User: The target is nucleoid-associated protein H4K34_03115 from Croceimicrobium. What site does this 94-residue minibinder engage?

Target sequence: MFGNIKDMMGKLQEAQAQAKDMKDRLEQIEIKESFQGIEIVINGNRKLRDLKIDPALAQDAEELEDKLLLALNKALEKAEALHDAEMKKMASGMMPGLDMFN

Starting binder: SQQDDIRQLIRMFRRVLNQIESGEVDLGSDADVMFAMAALGLIVELMRDYPDALTDDQKAELREILSEILGHIPPDKLAYALRIIAAAAGRPPQ

Here is the predicted structure of the unmutated complex.
């Protein structure tokens, strides 16, 4: 490769900037999951941002627990899919030909 | 000069290691793992492409930094890190 050592410095700096940008993007991207009176907002880092429960569900703890568990699992699945999609894009740009998230 | 550039790049690799050790680069984050893996690949590329320009001391330092960064890679990502090293060295992935 006739790339000089300064090109390697630039690649390292770019990789660091891409990692920082990716962390910021995952924190900002949000998914809203609505399921049978439960609303959940979760971000790309699998951090819950909001939870709203229909008051009618609050009167029956077993019903609330069942529906909340399902809603949380759906939200987590979507957040994980989003996280994996974003990491795949980053990996493709940094390491063509190898897919850490395949 | 080329030697000035080599010394600066080695300082940048050591800074990455220091950032990993301090937690500024957090290898619990997949994005920061990808950054660490990019650094591993560049260390190998430097050693592969500039074997005559690197002094014995510089080669030893690069091998040390490589080993130390690898030691921090999460176990579930280690196989992938080794494939990056092999690819950067010009060997087929396993």
């Amino acid at each position: 490769m006739f790339g000089n050592i300064k090109d390697m410095m630039g690649k390292l700096q770019e990789a660091q900037a891409q990692a920082k940008d990716m962390k910021d993007r995952l924190e900002q991207i949000e998914i809203k999951e609505s399921f049978q009176g439960i609303e959940i907002v979760i971000n790309g880092n699998r951090k819950l941002r909001d939870l709203k429960i229909d008051p009618a569900l609050a009167q029956d703890a077993e019903e609330l627990e069942d529906k909340l568990l399902l809603a949380l699992n759906k939200a987590l699945e979507k957040a994980e899919a989003l996280h994996d999609a974003e990491m795949k894009k980053m990996a493709s740009g940094m390491m063509p030909g190898l897919d850490m998230f395949n | 000069s080329q030697q000035d550039d080599i010394r600066q790049l080695i300082r940048m690799f050591r800074r990455v290691l220091n950032q990993i050790e301090s937690g500024e680069v957090d290898l619990g984050s997949d994005a920061d793992v990808m950054f660490a893996m990019a650094a591993l690949g560049l260390i190998v590329e430097l050693m592969r492409d500039y074997p005559d320009a690197l002094t014995d001391d510089q080669k030893a330092e690069l091998r040390e930094i490589l080993s130390e960064i690898l030691g921090h890679i999460p176990p579930d990502k280690l196989a992938y890190a080794l494939r990056i090293i092999a690819a950067a060295a010009g060997r087929p992935p396993q």

Expert: The site is largely helical and rich in methionine. Binder helix 1 lies along target Ile5, Met9 and Leu12, while helix 2 reaches from target Met8 to Lys23 and across to Met87, Met90 and Met94. All structures and binding outcomes here are computed predictions, not measurements. Each variant is compared with the baseline, the best design so far.

User: What do M12I and F13L do in helix 1?

Expert: The predicted effect is neutral, so the starting design remains the baseline. Binder Met12 spans target Met9, Leu12 and Gln13, whereas the shorter, branched isoleucine reaches only Met9. Leucine at binder position 13 preserves the contact with target Leu12, although binder Val16 and Leu42 lose theirs.

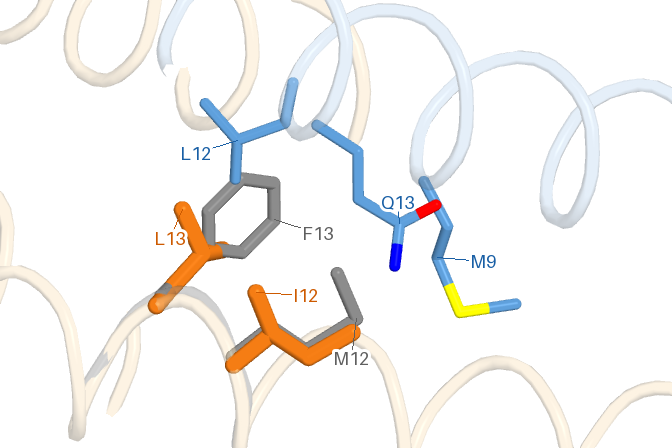
M12I and F13L beside target Met9, Leu12 and Gln13, with old side chains gray, new ones orange and target residues blue. Dashes in these pictures mark polar contacts in a single prediction; the description keeps to bonds found in a majority of the models.

User: What about D5Q in helix 1, with A31W and M34L in helix 2?

Expert: This variant is predicted to bind better and becomes the baseline. Binder Trp31 keeps alanine's partners and adds target Lys23, Leu26, His83 and Glu86. Binder Leu34 gains target Met87, while Gln5 gives up target Lys6. The binder also shifts, bringing its Met37 and Leu40 against target Phe101 and its Val44 against target Met100. Broader hydrophobic burial may explain the gain, but no single edit can be credited.

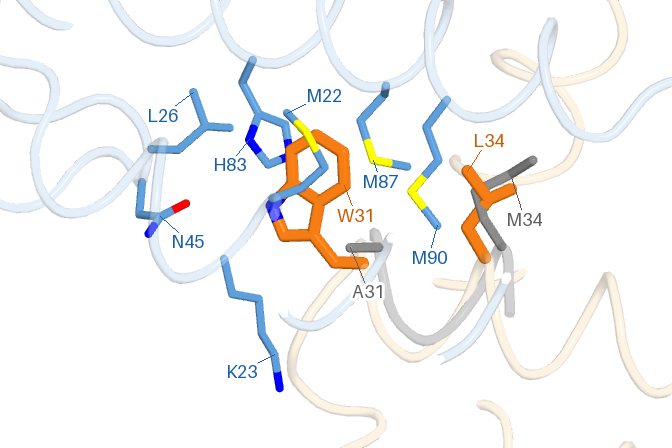
A31W and M34L among target Met22, Lys23, Leu26, His83, Met87 and Met90.

User: Suppose W31A and L34M are made while Gln5 stays?

Expert: The predicted effect is negative. Binder Ala31 reaches only target Ala19, Met22 and Met90, and binder Met34 loses target Met87. The binder moves, and helix 2 releases target Met100 and Phe101. Evidently D5Q alone does not reproduce the gain.

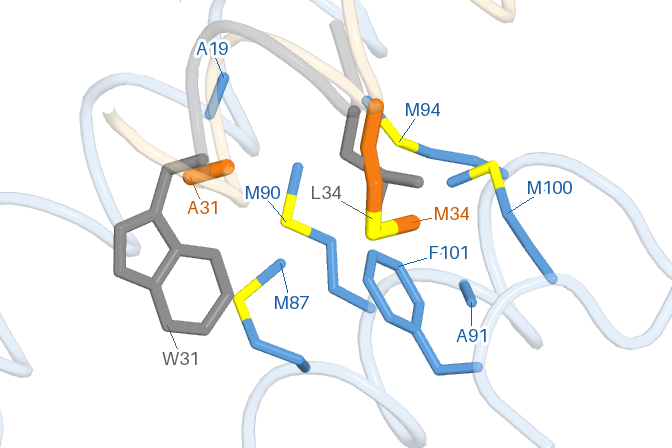
W31A and L34M with target Ala19, Met87, Met90, Met100 and Phe101.

User: And W31A and L34M together with A38E, also in helix 2?

Expert: That combination is predicted to bind worse. The tryptophan's broad reach disappears, binder Met34 slides toward target Met95 and Met100, and binder position 38 trades target Met94 for Ala15. In the altered pose, binder Met37, Leu40 and Val44 again leave the target's C-terminal end, a plausible cost.

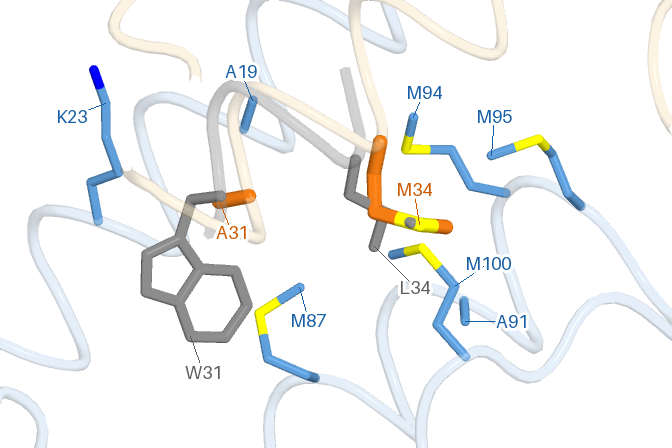
W31A and L34M near target Ala19, Met87, Ala91, Met95 and Met100.

User: How does A38E fare with V44L, further along helix 2?

Expert: Predicted binding is about the same, and neither edit is kept. Binder Glu38 touches target Ala15 as well as Met94, and the longer Leu44 reaches target Phe101 as well as Met100. The added contacts bring no net benefit in this pairing.

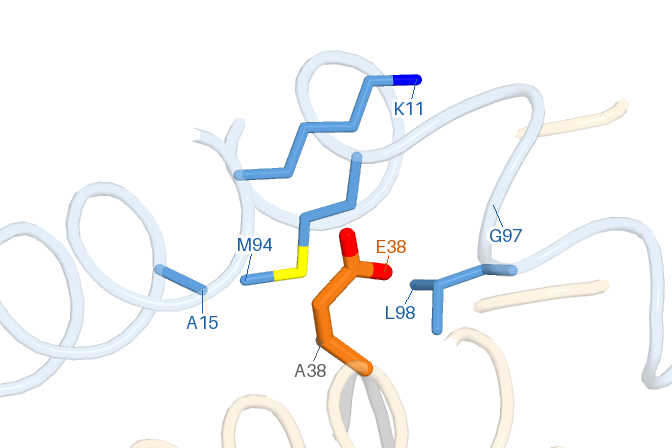
A38E beside target Lys11, Ala15, Met94 and Leu98.

User: What follows from Q8I in helix 1 and Y80F in helix 4?

Expert: The prediction is essentially unchanged. Binder position 8 rests against target Met9 either way. Without tyrosine's hydroxyl, binder Phe80 loses a hydrogen bond to target Asp84, but its ring still meets target His83, Asp84 and Met87. That bond appears dispensable here.

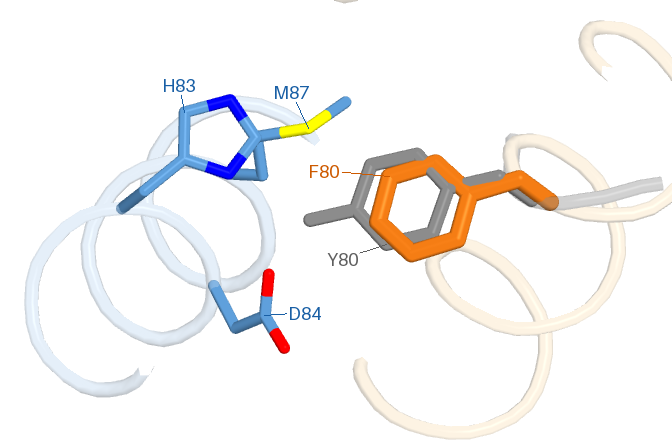
Y80F with target His83, Asp84 and Met87.

User: What if Q5D, L34M and A38E are combined?

Expert: Together they have a negative predicted effect. Binder Asp5 forms a salt bridge with target Lys6, and binder Tyr50 gains target Asn4, but binder positions 34 and 38 both leave target Met94. The pose changes and helix 2 loses target Met100 and Phe101, suggesting that binder Trp31 cannot secure that arrangement by itself.

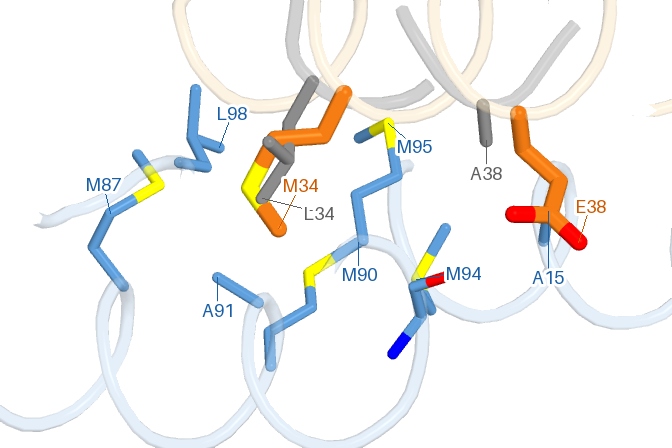
L34M and A38E among target Ala15, Met87, Met90, Met94 and Met95.

User: How about D32Q and D49F, at opposite ends of helix 2?

Expert: This variant is predicted to bind about as well as the baseline. Neutral Gln32 gives up the binder's salt bridge to target Lys23. Binder Phe49 finds target Met1, where aspartate only grazed target Phe2. These changes may offset each other, or both may matter little.

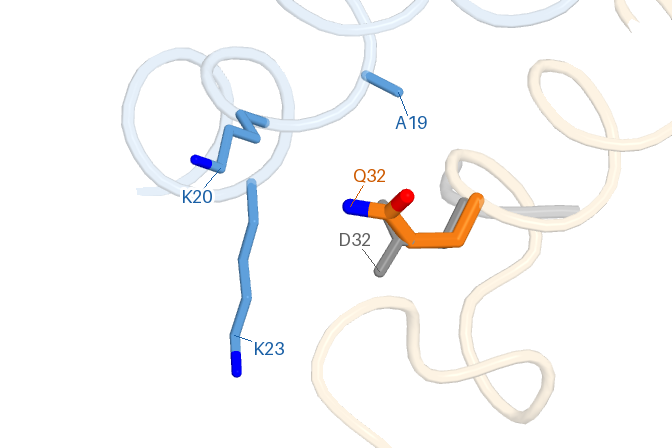
D32Q near target Ala19, Lys20 and Lys23.

User: And M12I and D32Q with R91F, in the binder's C-terminal loop?

Expert: The predicted effect is strongly negative. Binder Ile12 loses target Leu12 and Gln13, the bridge to target Lys23 goes, and Phe91 finds no stable partner where arginine met target Asn102. Binder Met37 also leaves target Phe101. M12I and D32Q are each tolerated in other combinations, so either R91F or the accumulated losses could be responsible.

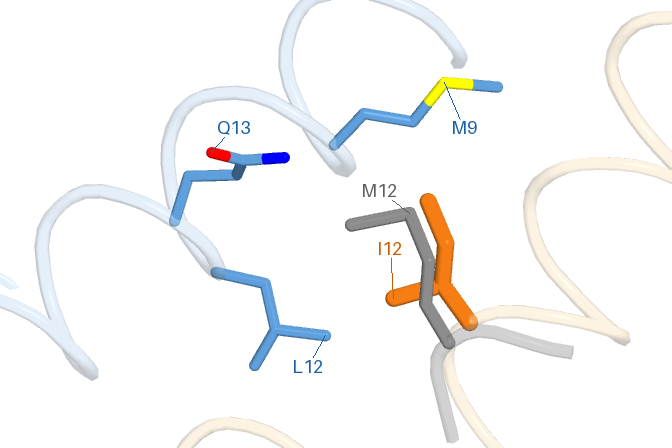
M12I beside target Met9, Leu12 and Gln13.

User: What happens with V44Y plus L82S in helix 4?

Expert: Predicted binding holds level. Binder Tyr44 meets target Met100 just as valine does, while small, polar Ser82 lets go of target Phe101. A new hydrogen bond between binder Tyr80 and target His83 may compensate.

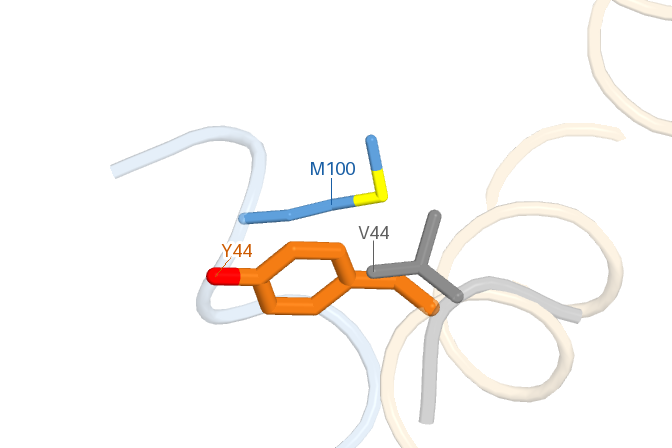
V44Y next to target Met100.

User: What does pairing W31A with V44L do?

Expert: The pair is predicted to bind better, making a new baseline that carries Gln5, Leu34 and Leu44. Binder Ala31 retreats to target Ala19, Met22 and Met90. Meanwhile, binder Leu44 spans target Met100 and Phe101, Leu34 gains target Leu98, and Ser29 meets target Lys23.

Unlike the earlier W31A variants, this one retains Leu34 and the hold of helix 2 on the target's C-terminal end. Fuller nonpolar contact there plausibly helps, though V44L is neutral alongside A38E and neither edit is isolated.

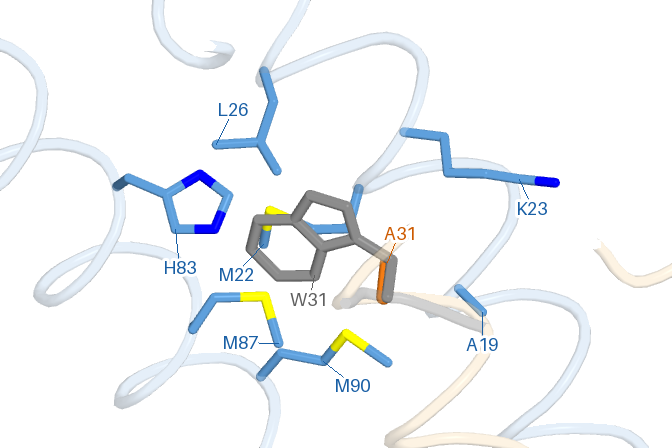
W31A among target Ala19, Met22, Lys23, Leu26 and Met90.

User: From that baseline, what do F35M and L40Q do in helix 2?

Expert: Their predicted effect is neutral. Binder Met35 keeps target Ala15 and Gln16 and exchanges Leu12 for Ala19, while binder Gln40 still lies against target Phe101. The hydrogen bond from binder Gln19 to target Gln16 disappears without an evident net cost.

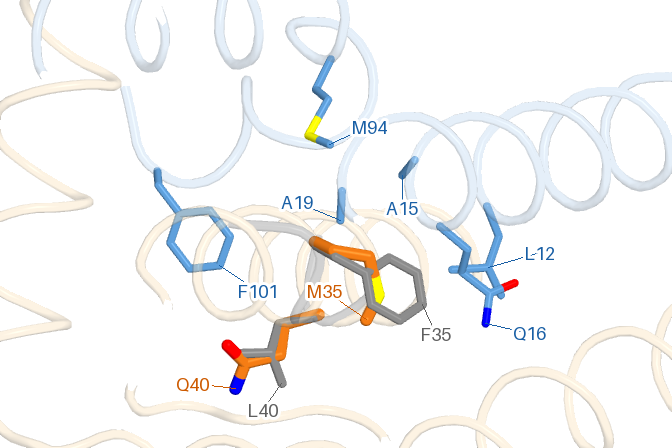
F35M and L40Q with target Leu12, Ala15, Gln16, Ala19 and Phe101.

User: And F35M with I6M in helix 1?

Expert: Again, predicted binding is similar. Binder Met6 keeps isoleucine's contact with target Ile5, and Met35 makes the same exchange as before. A flexible hydrophobic chain seems an adequate substitute for the ring at binder position 35.

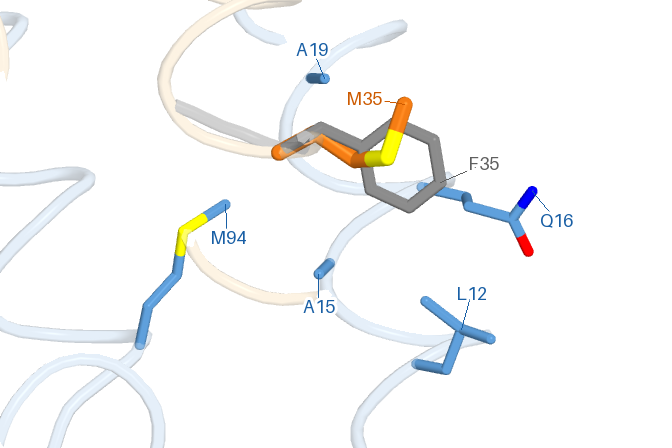
F35M beside target Leu12, Ala15, Gln16 and Ala19.

User: What about F35Q, with Y80M and I85M in helix 4?

Expert: This variant is predicted to bind far worse. Binder Gln35 meets target Gln16 and Ala19 but loses Leu12 and Ala15. Binder Met80 abandons target His83 and Asp84 and only brushes Met87, while binder Met85 retains target Leu98 and Phe101. A polar amide on a largely nonpolar surface, loss of the ring at position 80, or both could explain the drop.

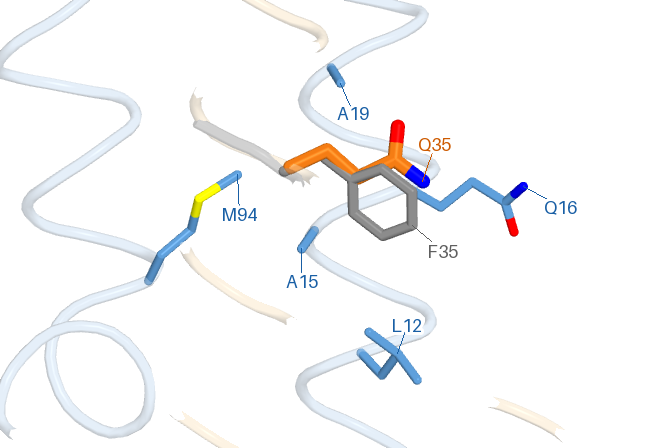
F35Q near target Leu12, Ala15, Gln16 and Ala19.

User: How do the loop edits V25I and Y50L fare?

Expert: They make no clear difference to predicted binding. Binder position 25 only skims target Gln16 with either side chain. Binder Leu50 loses target Met8 but keeps Ile5, so a smaller hydrophobic residue seems sufficient there.

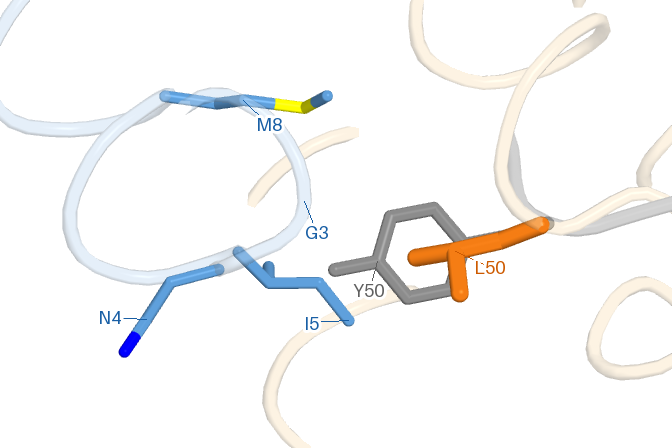
Y50L with target Asn4, Ile5 and Met8.

User: What comes of Q8T with E45N and R48V, late in helix 2?

Expert: The predicted effect is neutral. Binder Thr8 still touches target Met9, and Asn45 switches from target Met8 to Phe2 and Met100. Binder Val48 has no lasting partner, but arginine there hardly reaches target Met100, so there is probably little to lose.

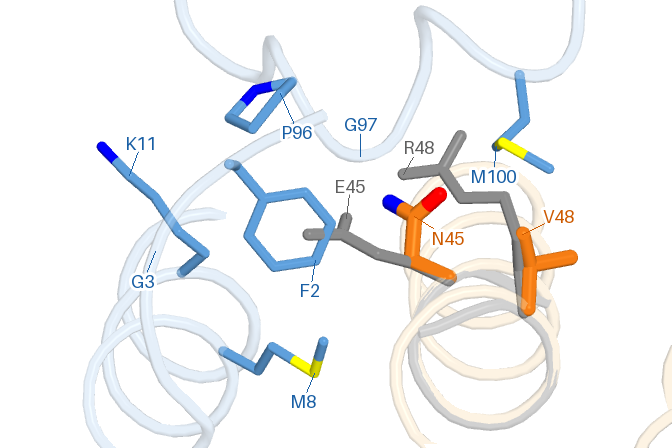
E45N and R48V near target Phe2, Met8 and Met100.

User: What about M12R with L34M?

Expert: This pair is predicted to bind much like the baseline. Binder Arg12 only grazes target Met9, Leu12 and Gln13, while binder Met34 keeps all of leucine's partners, including target Met94 and Leu98. The earlier setbacks involving L34M therefore seem to depend on the surrounding sequence and the accompanying change of pose.

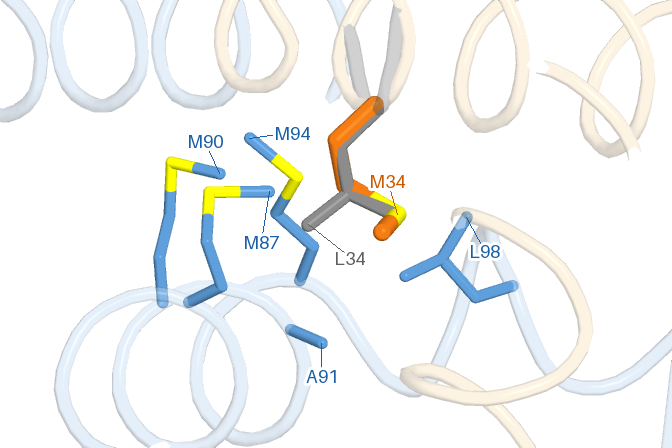
L34M among target Met87, Met90, Ala91, Met94 and Leu98.

User: And A38D and L42Q in helix 2, with A87I in helix 4?

Expert: Predicted binding stays about level, so the baseline stands. Binder Asp38 settles against target Ala15 and Met94, Gln42 keeps target Met8 and Leu12 but loses Lys11, and binder Ile87 reaches target Lys88 more fully than alanine. Losses elsewhere, including binder Ala31 leaving target Met90, may balance the gains.

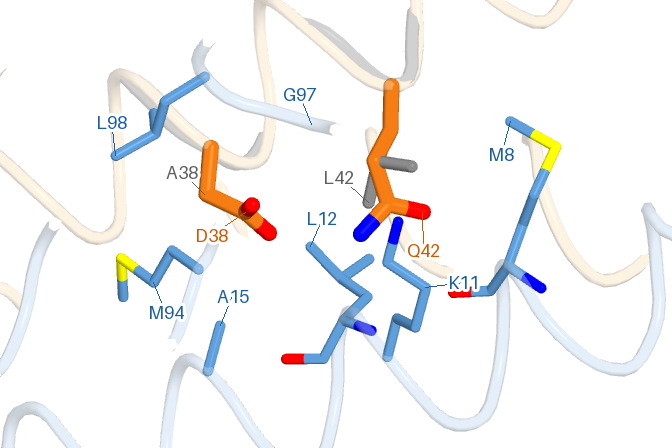
L42Q and A38D beside target Met8, Lys11, Leu12, Ala15 and Met94.

User: Which design is best overall?

Expert: It is the baseline produced by W31A and V44L, which is predicted to bind far better than the start and has a confidently modeled interface. Its net edits are D5Q, M34L and V44L.

Final binder: SQQDQIRQLIRMFRRVLNQIESGEVDLGSDADVLFAMAALGLILELMRDYPDALTDDQKAELREILSEILGHIPPDKLAYALRIIAAAAGRPPQ

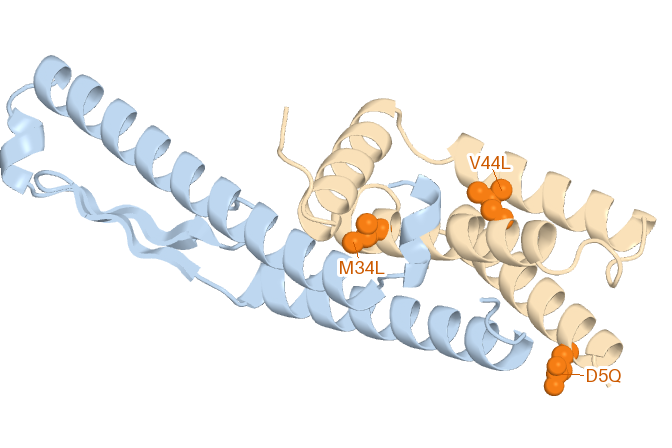
The final complex, with the target pale blue, the binder pale orange and the side chains from D5Q, M34L and V44L as orange spheres.

User: What does this target want from a binder?

Expert: The predictions favor a broad hydrophobic face covering both ends of the target's sequence. Binder Leu9, Met12, Phe35 and Leu42 cover the target's N-terminal helical stretch. Binder Leu34 sits among target Met87, Met90, Met94 and Leu98, while binder Met37, Leu40, Leu44, Leu82 and Ile85 gather around target Phe101. Leucines at binder positions 34 and 44 with a small alanine at 31 form the favored combination, and position 35 accepts phenylalanine or methionine.

Polar contacts complete the modeled interface: binder Asp30 and Asp32 pair with target Arg46 and Lys23, and binder Tyr80 and Arg91 hydrogen-bond to target Asp84 and Asn102.

The predictions disfavor combinations that pull helix 2 away from target Met100 and Phe101. They weigh most heavily against making binder position 35 polar while removing the ring at 80, and against stripping contacts from positions 12, 32 and 91 together, although the individual contributions remain unresolved.